Researcher: Here are the target, an archease domain-containing protein from an Acidobacteriota bacterium, and a 63-residue minibinder.

Target: MYQFFDHTGEELFDSEAQALTDTLTDRTAVREVEQAAVSLQASSLEDLLVEWLNELVYRFEVHQWLTAGTALKIAGDTAGWRLDGTIAGERFDPARHPARVLVKSATYHGLSVTETPDGWRARIIFDI

Starting design: MTYAEREARRERLLPGSTLEIVVDPDRGGRVAIHPRPDLSEADLEEVQELTSQLMAIRAEAAQ

In silico complex, binder last:
Amino acid sequence: MYQFFDHTGEELFDSEAQALTDTLTDRTAVREVEQAAVSLQASSLEDLLVEWLNELVYRFEVHQWLTAGTALKIAGDTAGWRLDGTIAGERFDPARHPARVLVKSATYHGLSVTETPDGWRARIIFDI
Amino acid sequence: MTYAEREARRERLLPGSTLEIVVDPDRGGRVAIHPRPDLSEADLEEVQELTSQLMAIRAEAAQ
Repeated sequence: MYQFFDHTGEELFDSEAQALTDTLTDRTAVREVEQAAVSLQASSLEDLLVEWLNELVYRFEVHQWLTAGTALKIAGDTAGWRLDGTIAGERFDPARHPARVLVKSATYHGLSVTETPDGWRARIIFDI
Repeated sequence: MTYAEREARRERLLPGSTLEIVVDPDRGGRVAIHPRPDLSEADLEEVQELTSQLMAIRAEAAQ
């Protein structure tokens, strides 16, 4: 185990999840009333981000799960990258959660994850 | 516009388009919808209006 992803990187994944939720609905209307575990692996950080967001898209499609908060640990080594943690949120309720944009999948088109002196920047494109 | 009308509008306009999210290290980010190529001028204006609603809601939530 040769490196750990720092707090700004974990904040990146959390920020991407919140932006995804805000695309699906009004994220301020999503309550943290239920928690679920998440565990993912990928060969690169870019792949891990796509896996992460597609996992959230999948949970919305299959379980109507909306993510409000996260507590993540992300670590990388020569074998690849791992994400472990919990997501907090609730099931979509059309009486409380306005439908905004339906998201099909995160893609690799134009995907970038870049470390800067101030933290991490990411650009990701979704099919809708 | 009613809830049902808003959903029907999105179901007509958005499939086949893409959504871009950029997250910056300073804080939040930006969201943009890239419309599919076969939309009319009137449809493109509707997509732009929907995009503005997302950005306005994101800006409001940041307060």

How does the binder sit?

Modeller: Its first strand pairs with a target strand: binder L19, I21 and V23 make backbone hydrogen bonds to target F126, I124 and A122, while their side chains reach a target helix. Binder E20 and D24 form salt bridges with target R123 and R121, and the binder's first helix meets the loop around target R100. All structures and binding effects here are computed, not measured. Each variant is compared with the parent, the best design so far.

Researcher: Assume T18V is introduced. Is binding predicted to drop?

Modeller: No, it's predicted to stay about level, so the parent stands. Valine, branched like threonine but without the hydroxyl, rests against target I125 just as before.

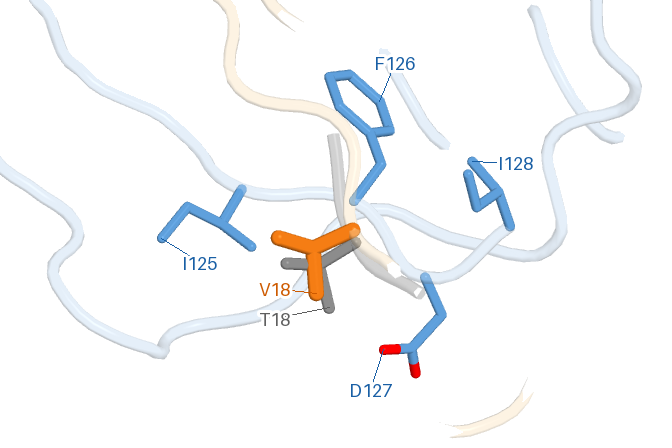
T18V near target I125 and F126, with the old side chain gray, the new one orange and target residues blue. In every panel, a dashed line is a polar contact in that particular model; the text goes by what most predictions agree on, which may be fewer bonds.

Researcher: Does R10Y/I21V/V22E damage predicted binding?

Modeller: It does, and no reliable pose emerges. In the parent, R10 hydrogen-bonds to the backbone of target A99 and R100, I21 touches target A19 and F126, and V22 lies against target R123. Losing arginine's reach or shortening the isoleucine could each matter.

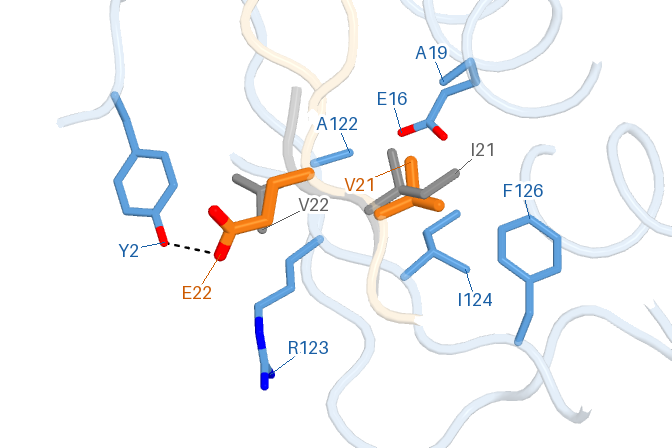
I21V and V22E near target A19, R123 and F126.

Researcher: Does binding survive D24E/T51R intact in the model?

Modeller: No, it's predicted to weaken. E24 keeps the salt bridge to target R121 and also packs against it, while neither residue at binder position 51 makes a lasting target contact. These contacts don't explain the loss.

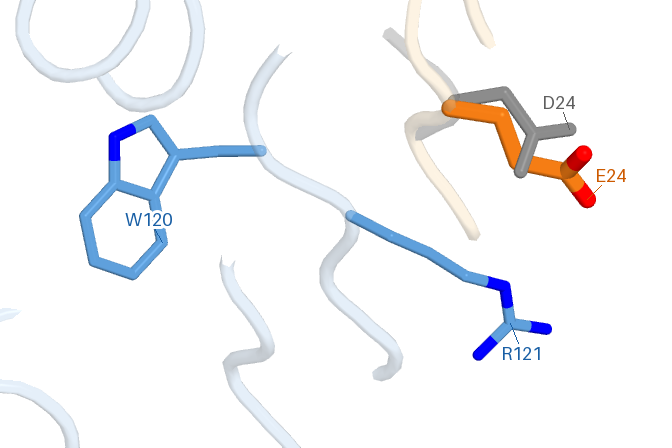
D24E beside target W120 and R121.

Researcher: Should we expect I33P/L54Q to bind worse than the parent?

Modeller: Yes, far worse, with no dependable placement. Binder I33 only grazes target I128, and L54 only grazes target D22, R100 and V101. A proline in the second strand and a polar group replacing a helix leucine may instead disturb the binder's own fold.

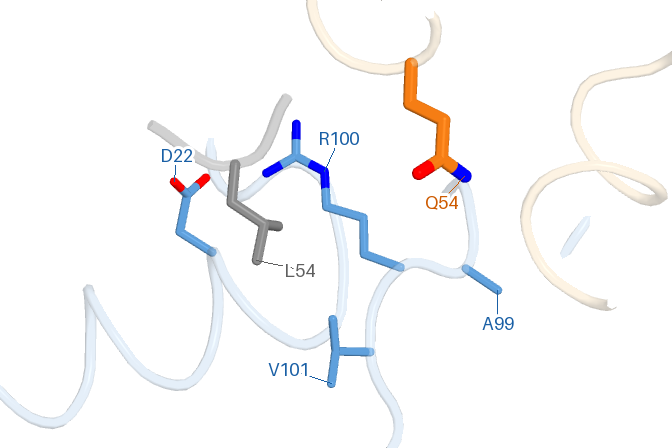
L54Q near target D22, R100 and V101, with the variant laid onto the parent's pose.

Researcher: Suppose D24E comes alone. Is binding predicted to fall?

Modeller: No, it stays roughly level in the prediction, and the parent is unchanged. The longer acid lies against target R121 without the salt bridge, while binder E11 gains one with target K104. This suggests T51R contributed to the earlier loss.

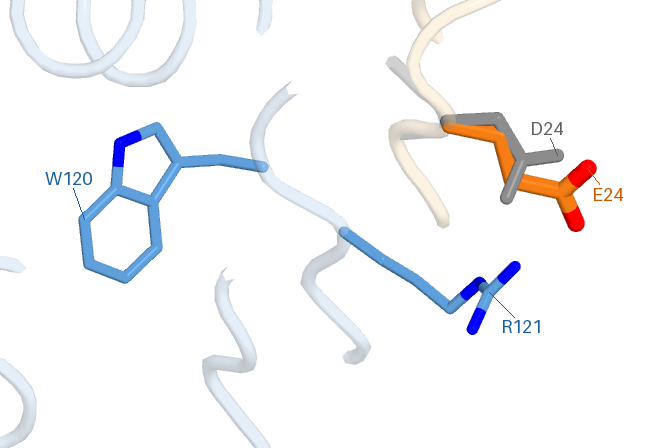
D24E next to target W120 and R121.

Researcher: Assess whether L19Y/E20D harms predicted binding.

Modeller: It does, severely, and the pose becomes uncertain. Binder L19 fits among target T23, F126 and I128, where tyrosine may be too bulky. Aspartate may also be too short to reproduce E20's salt bridge with target R123.

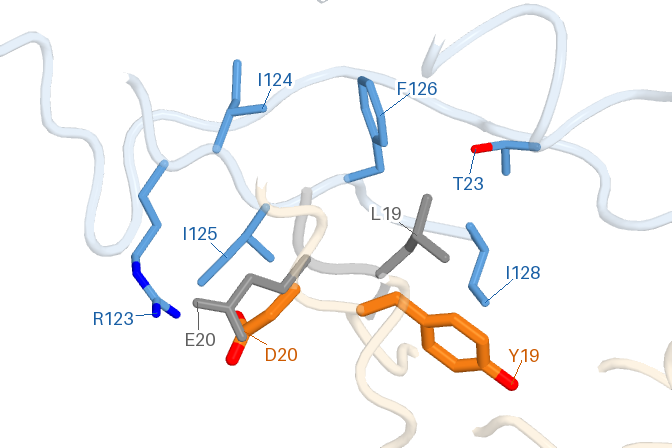
L19Y and E20D near target T23, R123 and F126.

Researcher: Does modelled binding hold up under L19H/I21L?

Modeller: No, it's predicted to weaken, and the binder can't be placed with confidence. Both original side chains pack against target F126. Histidine brings polarity to that greasy patch, and leucine branches differently from isoleucine, so either could spoil the fit.

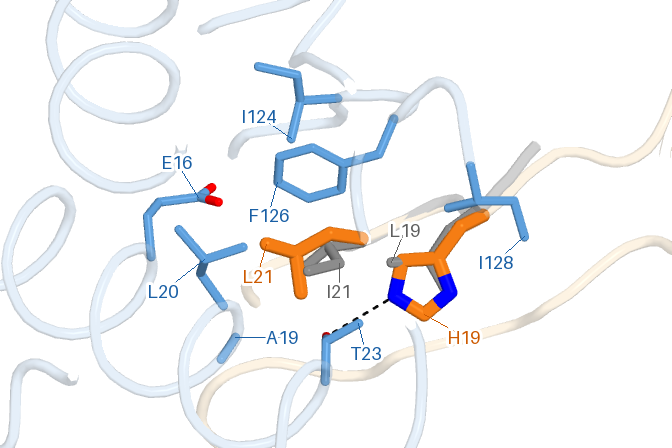
L19H and I21L around target A19, T23 and F126.

Researcher: For deciding what to keep, is P25L expected to bind worse?

Modeller: Yes, worse than the parent. Proline nestles against the target stretch from D118 to R121. Leucine instead reaches target T8, E11 and L12, keeping W120 and adding a backbone hydrogen bond to it. Despite the new contacts, proline's rigidity may suit this binder loop better.

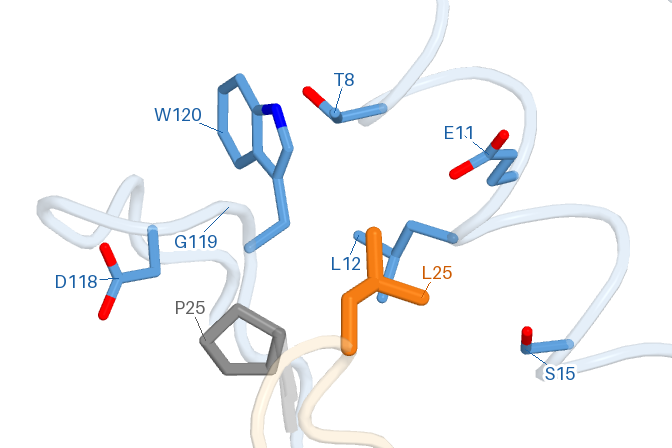
P25L among target T8, E11, L12 and W120.

Researcher: Assume G16L/L19P/I57V. Is binding predicted to drop?

Modeller: Yes, steeply, leaving no trustworthy pose. Proline lacks the amide hydrogen that binder L19 can offer target F126, so it probably disrupts strand pairing. But G16 also makes a backbone hydrogen bond, to target I128, and I57 brushes target D22, so the cause isn't isolated.

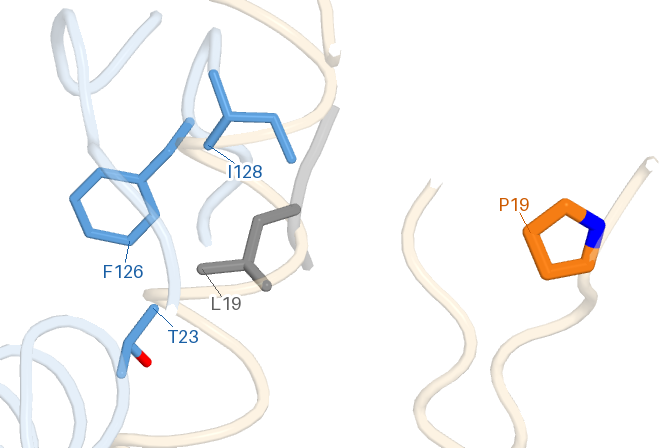
L19P near target T23, F126 and I128, with the variant laid onto the parent's pose.

Researcher: Does P15G/T18P hurt predicted binding?

Modeller: It does, badly, and no clear pose remains. In the parent, P15 skims target K104 and I128, and T18 rests on target I125. Glycine may loosen the binder's loop while proline distorts the start of its pairing strand.

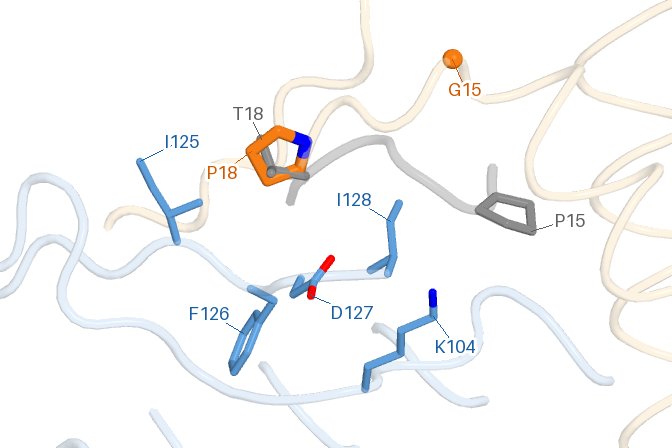
P15G and T18P near target K104, I125 and I128.

Researcher: Does binding survive T18V/G29P/L54I in the model?

Modeller: Yes, and it's predicted to improve, making this the new parent. V18 still rests on target I125. P29 reaches target A19, where glycine had no stable contact, and I54 packs against target D22 and T23, where leucine made only glancing contacts. Since T18V alone was neutral, the other two edits are likelier contributors, though neither is isolated.

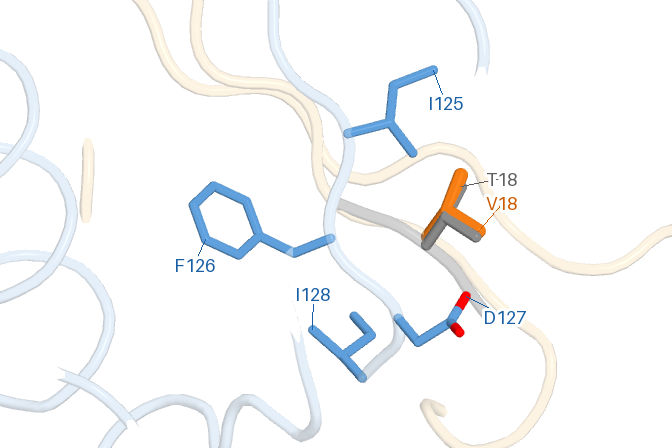
T18V beside target I125 and F126.

Researcher: Should R6N/L19R be expected to bind worse than this parent?

Modeller: Yes, much worse. The pose shifts, and N6 loses arginine's faint contact with target A99. R19 hydrogen-bonds to target T23 and keeps the backbone pairing, but stops packing against target F126. Binder L14 also leaves target V101 and I128. A charge probably suits this hydrophobic patch poorly.

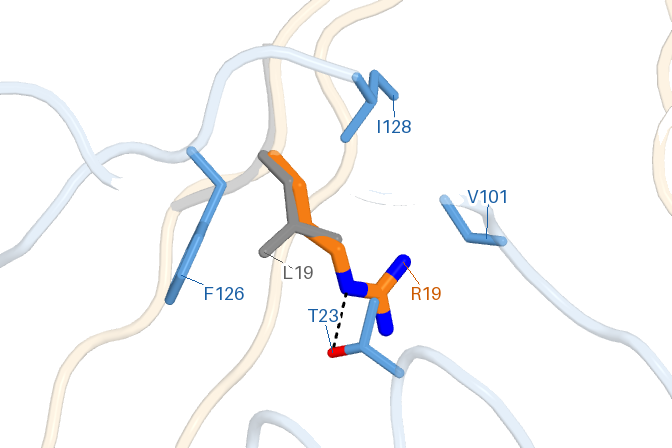
L19R among target T23, V101, F126 and I128.

Researcher: With R6Y/L19T/P29K, is binding predicted to decline?

Modeller: Yes, sharply, with no convincing pose. Threonine is smaller and more polar than leucine and may underfill the space by target F126. The variant also replaces the proline touching target A19 and the arginine skimming target A99, so the loss may be shared.

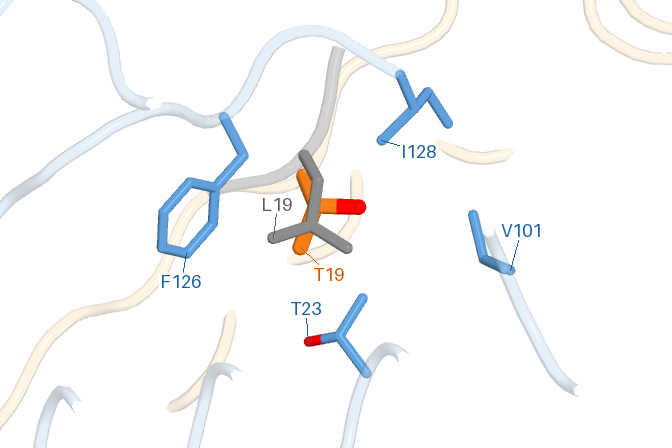
L19T near target T23, F126 and I128.

Researcher: Assess whether A56K damages predicted binding.

Modeller: It doesn't; the prediction is essentially stable, and the edit isn't carried forward. Neither alanine nor lysine at this spot on the binder's second helix holds a contact with the target.

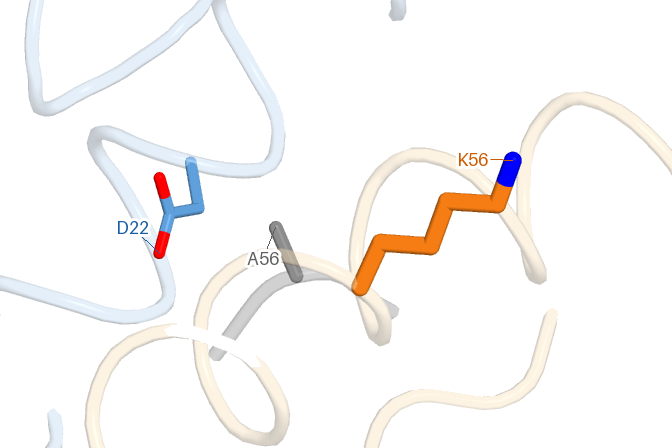
A56K with target D22 nearby.

Researcher: Does the current parent's modelled binding survive D24E?

Modeller: Yes, and it's predicted to improve, so E24 joins the parent. Both acids pack against target R121 and form the salt bridge, so the contacts don't explain the gain. The same edit was neutral in the starting design, suggesting its value depends on the rest of the binder.

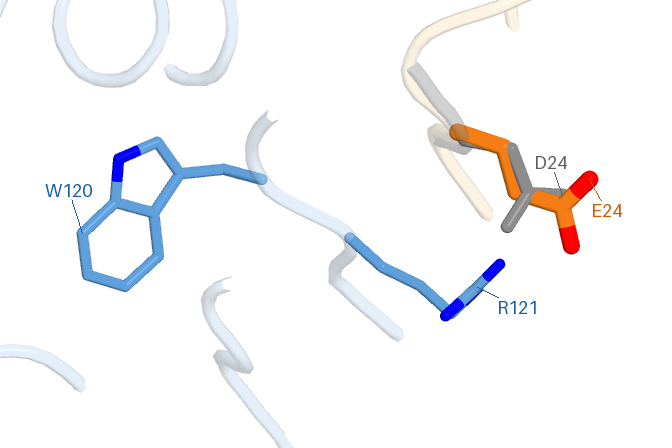
D24E alongside target W120 and R121.

Researcher: Would you expect R36P to bind worse than the parent?

Modeller: Yes, worse. This binder loop position has no persistent target contact before or after. The cost may be indirect, with proline restricting the loop that leads into the second helix.

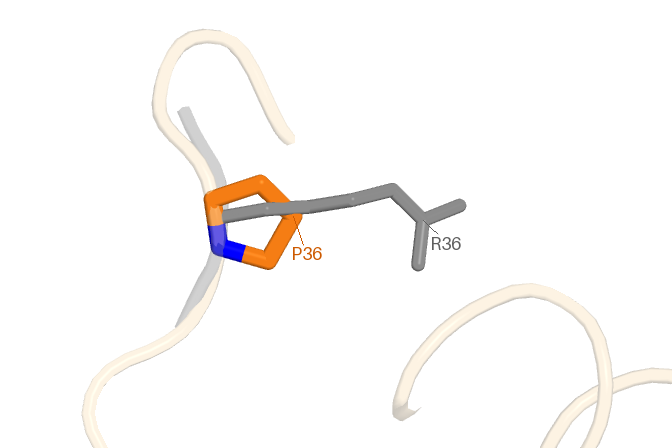
R36P, with no target residue close enough to be drawn.

Researcher: Assume E24W/D26Y. Is binding predicted to drop?

Modeller: Yes, it's predicted to drop. Tryptophan still lies against target R121 but cannot form the salt bridge. Tyrosine packs against target D118 and removes a close pairing of negative charges. That relief apparently fails to offset the lost bridge or the added bulk.

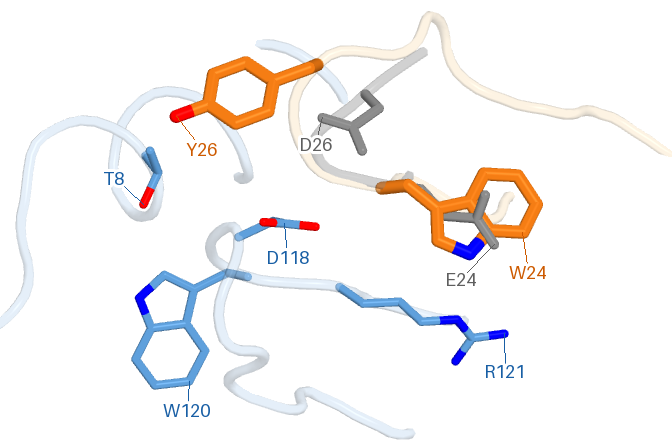
E24W and D26Y near target D118, W120 and R121.

Researcher: Does E11D/P35Y damage predicted binding?

Modeller: It doesn't; predicted binding improves greatly, and this becomes the parent. Neither old residue held a steady target contact. Now D11 forms a salt bridge with target K104, and Y35 brushes target I128. The pose shifts: binder R10 hydrogen-bonds to the backbone of target L102 and binder V31 reaches target A19, while some packing is lost, including binder L19 against target I128. The bridge plausibly helps, but the two edits can't be separated.

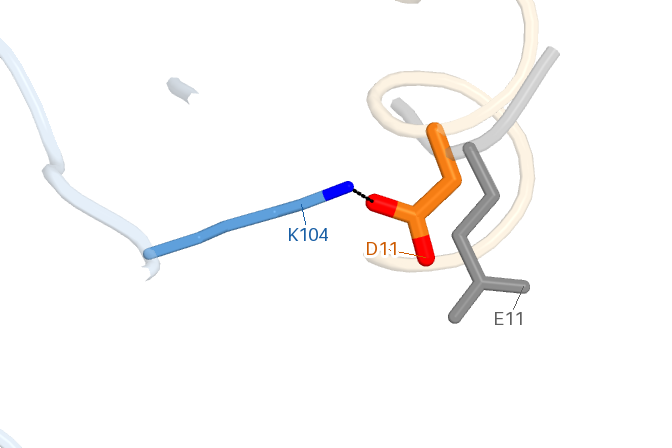
E11D beside target K104, with the old binder laid onto the new pose.

Researcher: Which design comes out best overall?

Modeller: That last one, carrying E11D/T18V/D24E/G29P/P35Y/L54I. It has a confidently modelled interface and is predicted to bind far better than the start.

Final design: MTYAEREARRDRLLPGSVLEIVVEPDRGPRVAIHYRPDLSEADLEEVQELTSQIMAIRAEAAQ

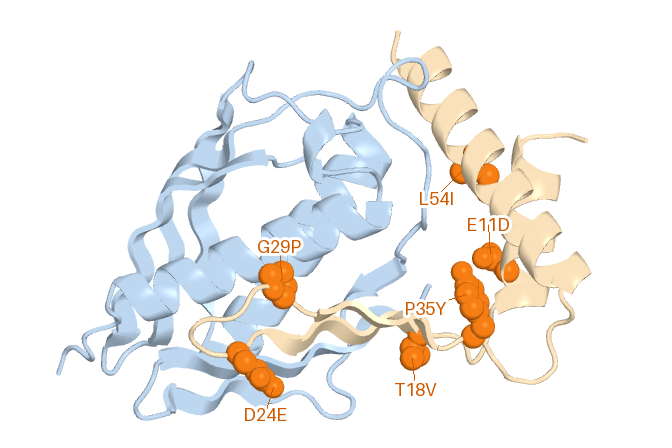
The final complex, with the target pale blue, the binder pale orange and side chains that differ from the start as orange spheres.

Researcher: What does this target want from a binder?

Modeller: The predictions favor a strand paired with target A122, I124 and F126, with hydrophobic side chains at binder L19, I21 and V23 covering target F126 and the neighboring helix. They favor acids at binder 11, 20 and 24, facing target K104, R123 and R121, and prolines at binder 25 and 29. In the final pose, the second helix adds a broad contact, with binder I54 on target L102 and binder M55 against target F60, F92, A99 and L102.

They disfavor prolines within the strands or at binder 36, and replacing the acid at 24 with an aromatic. Every variant that replaced L19 also fared worse, though always with other edits alongside. Throughout, the predictions favor preserving the strand's pairing and hydrophobic fit over simply adding contacts.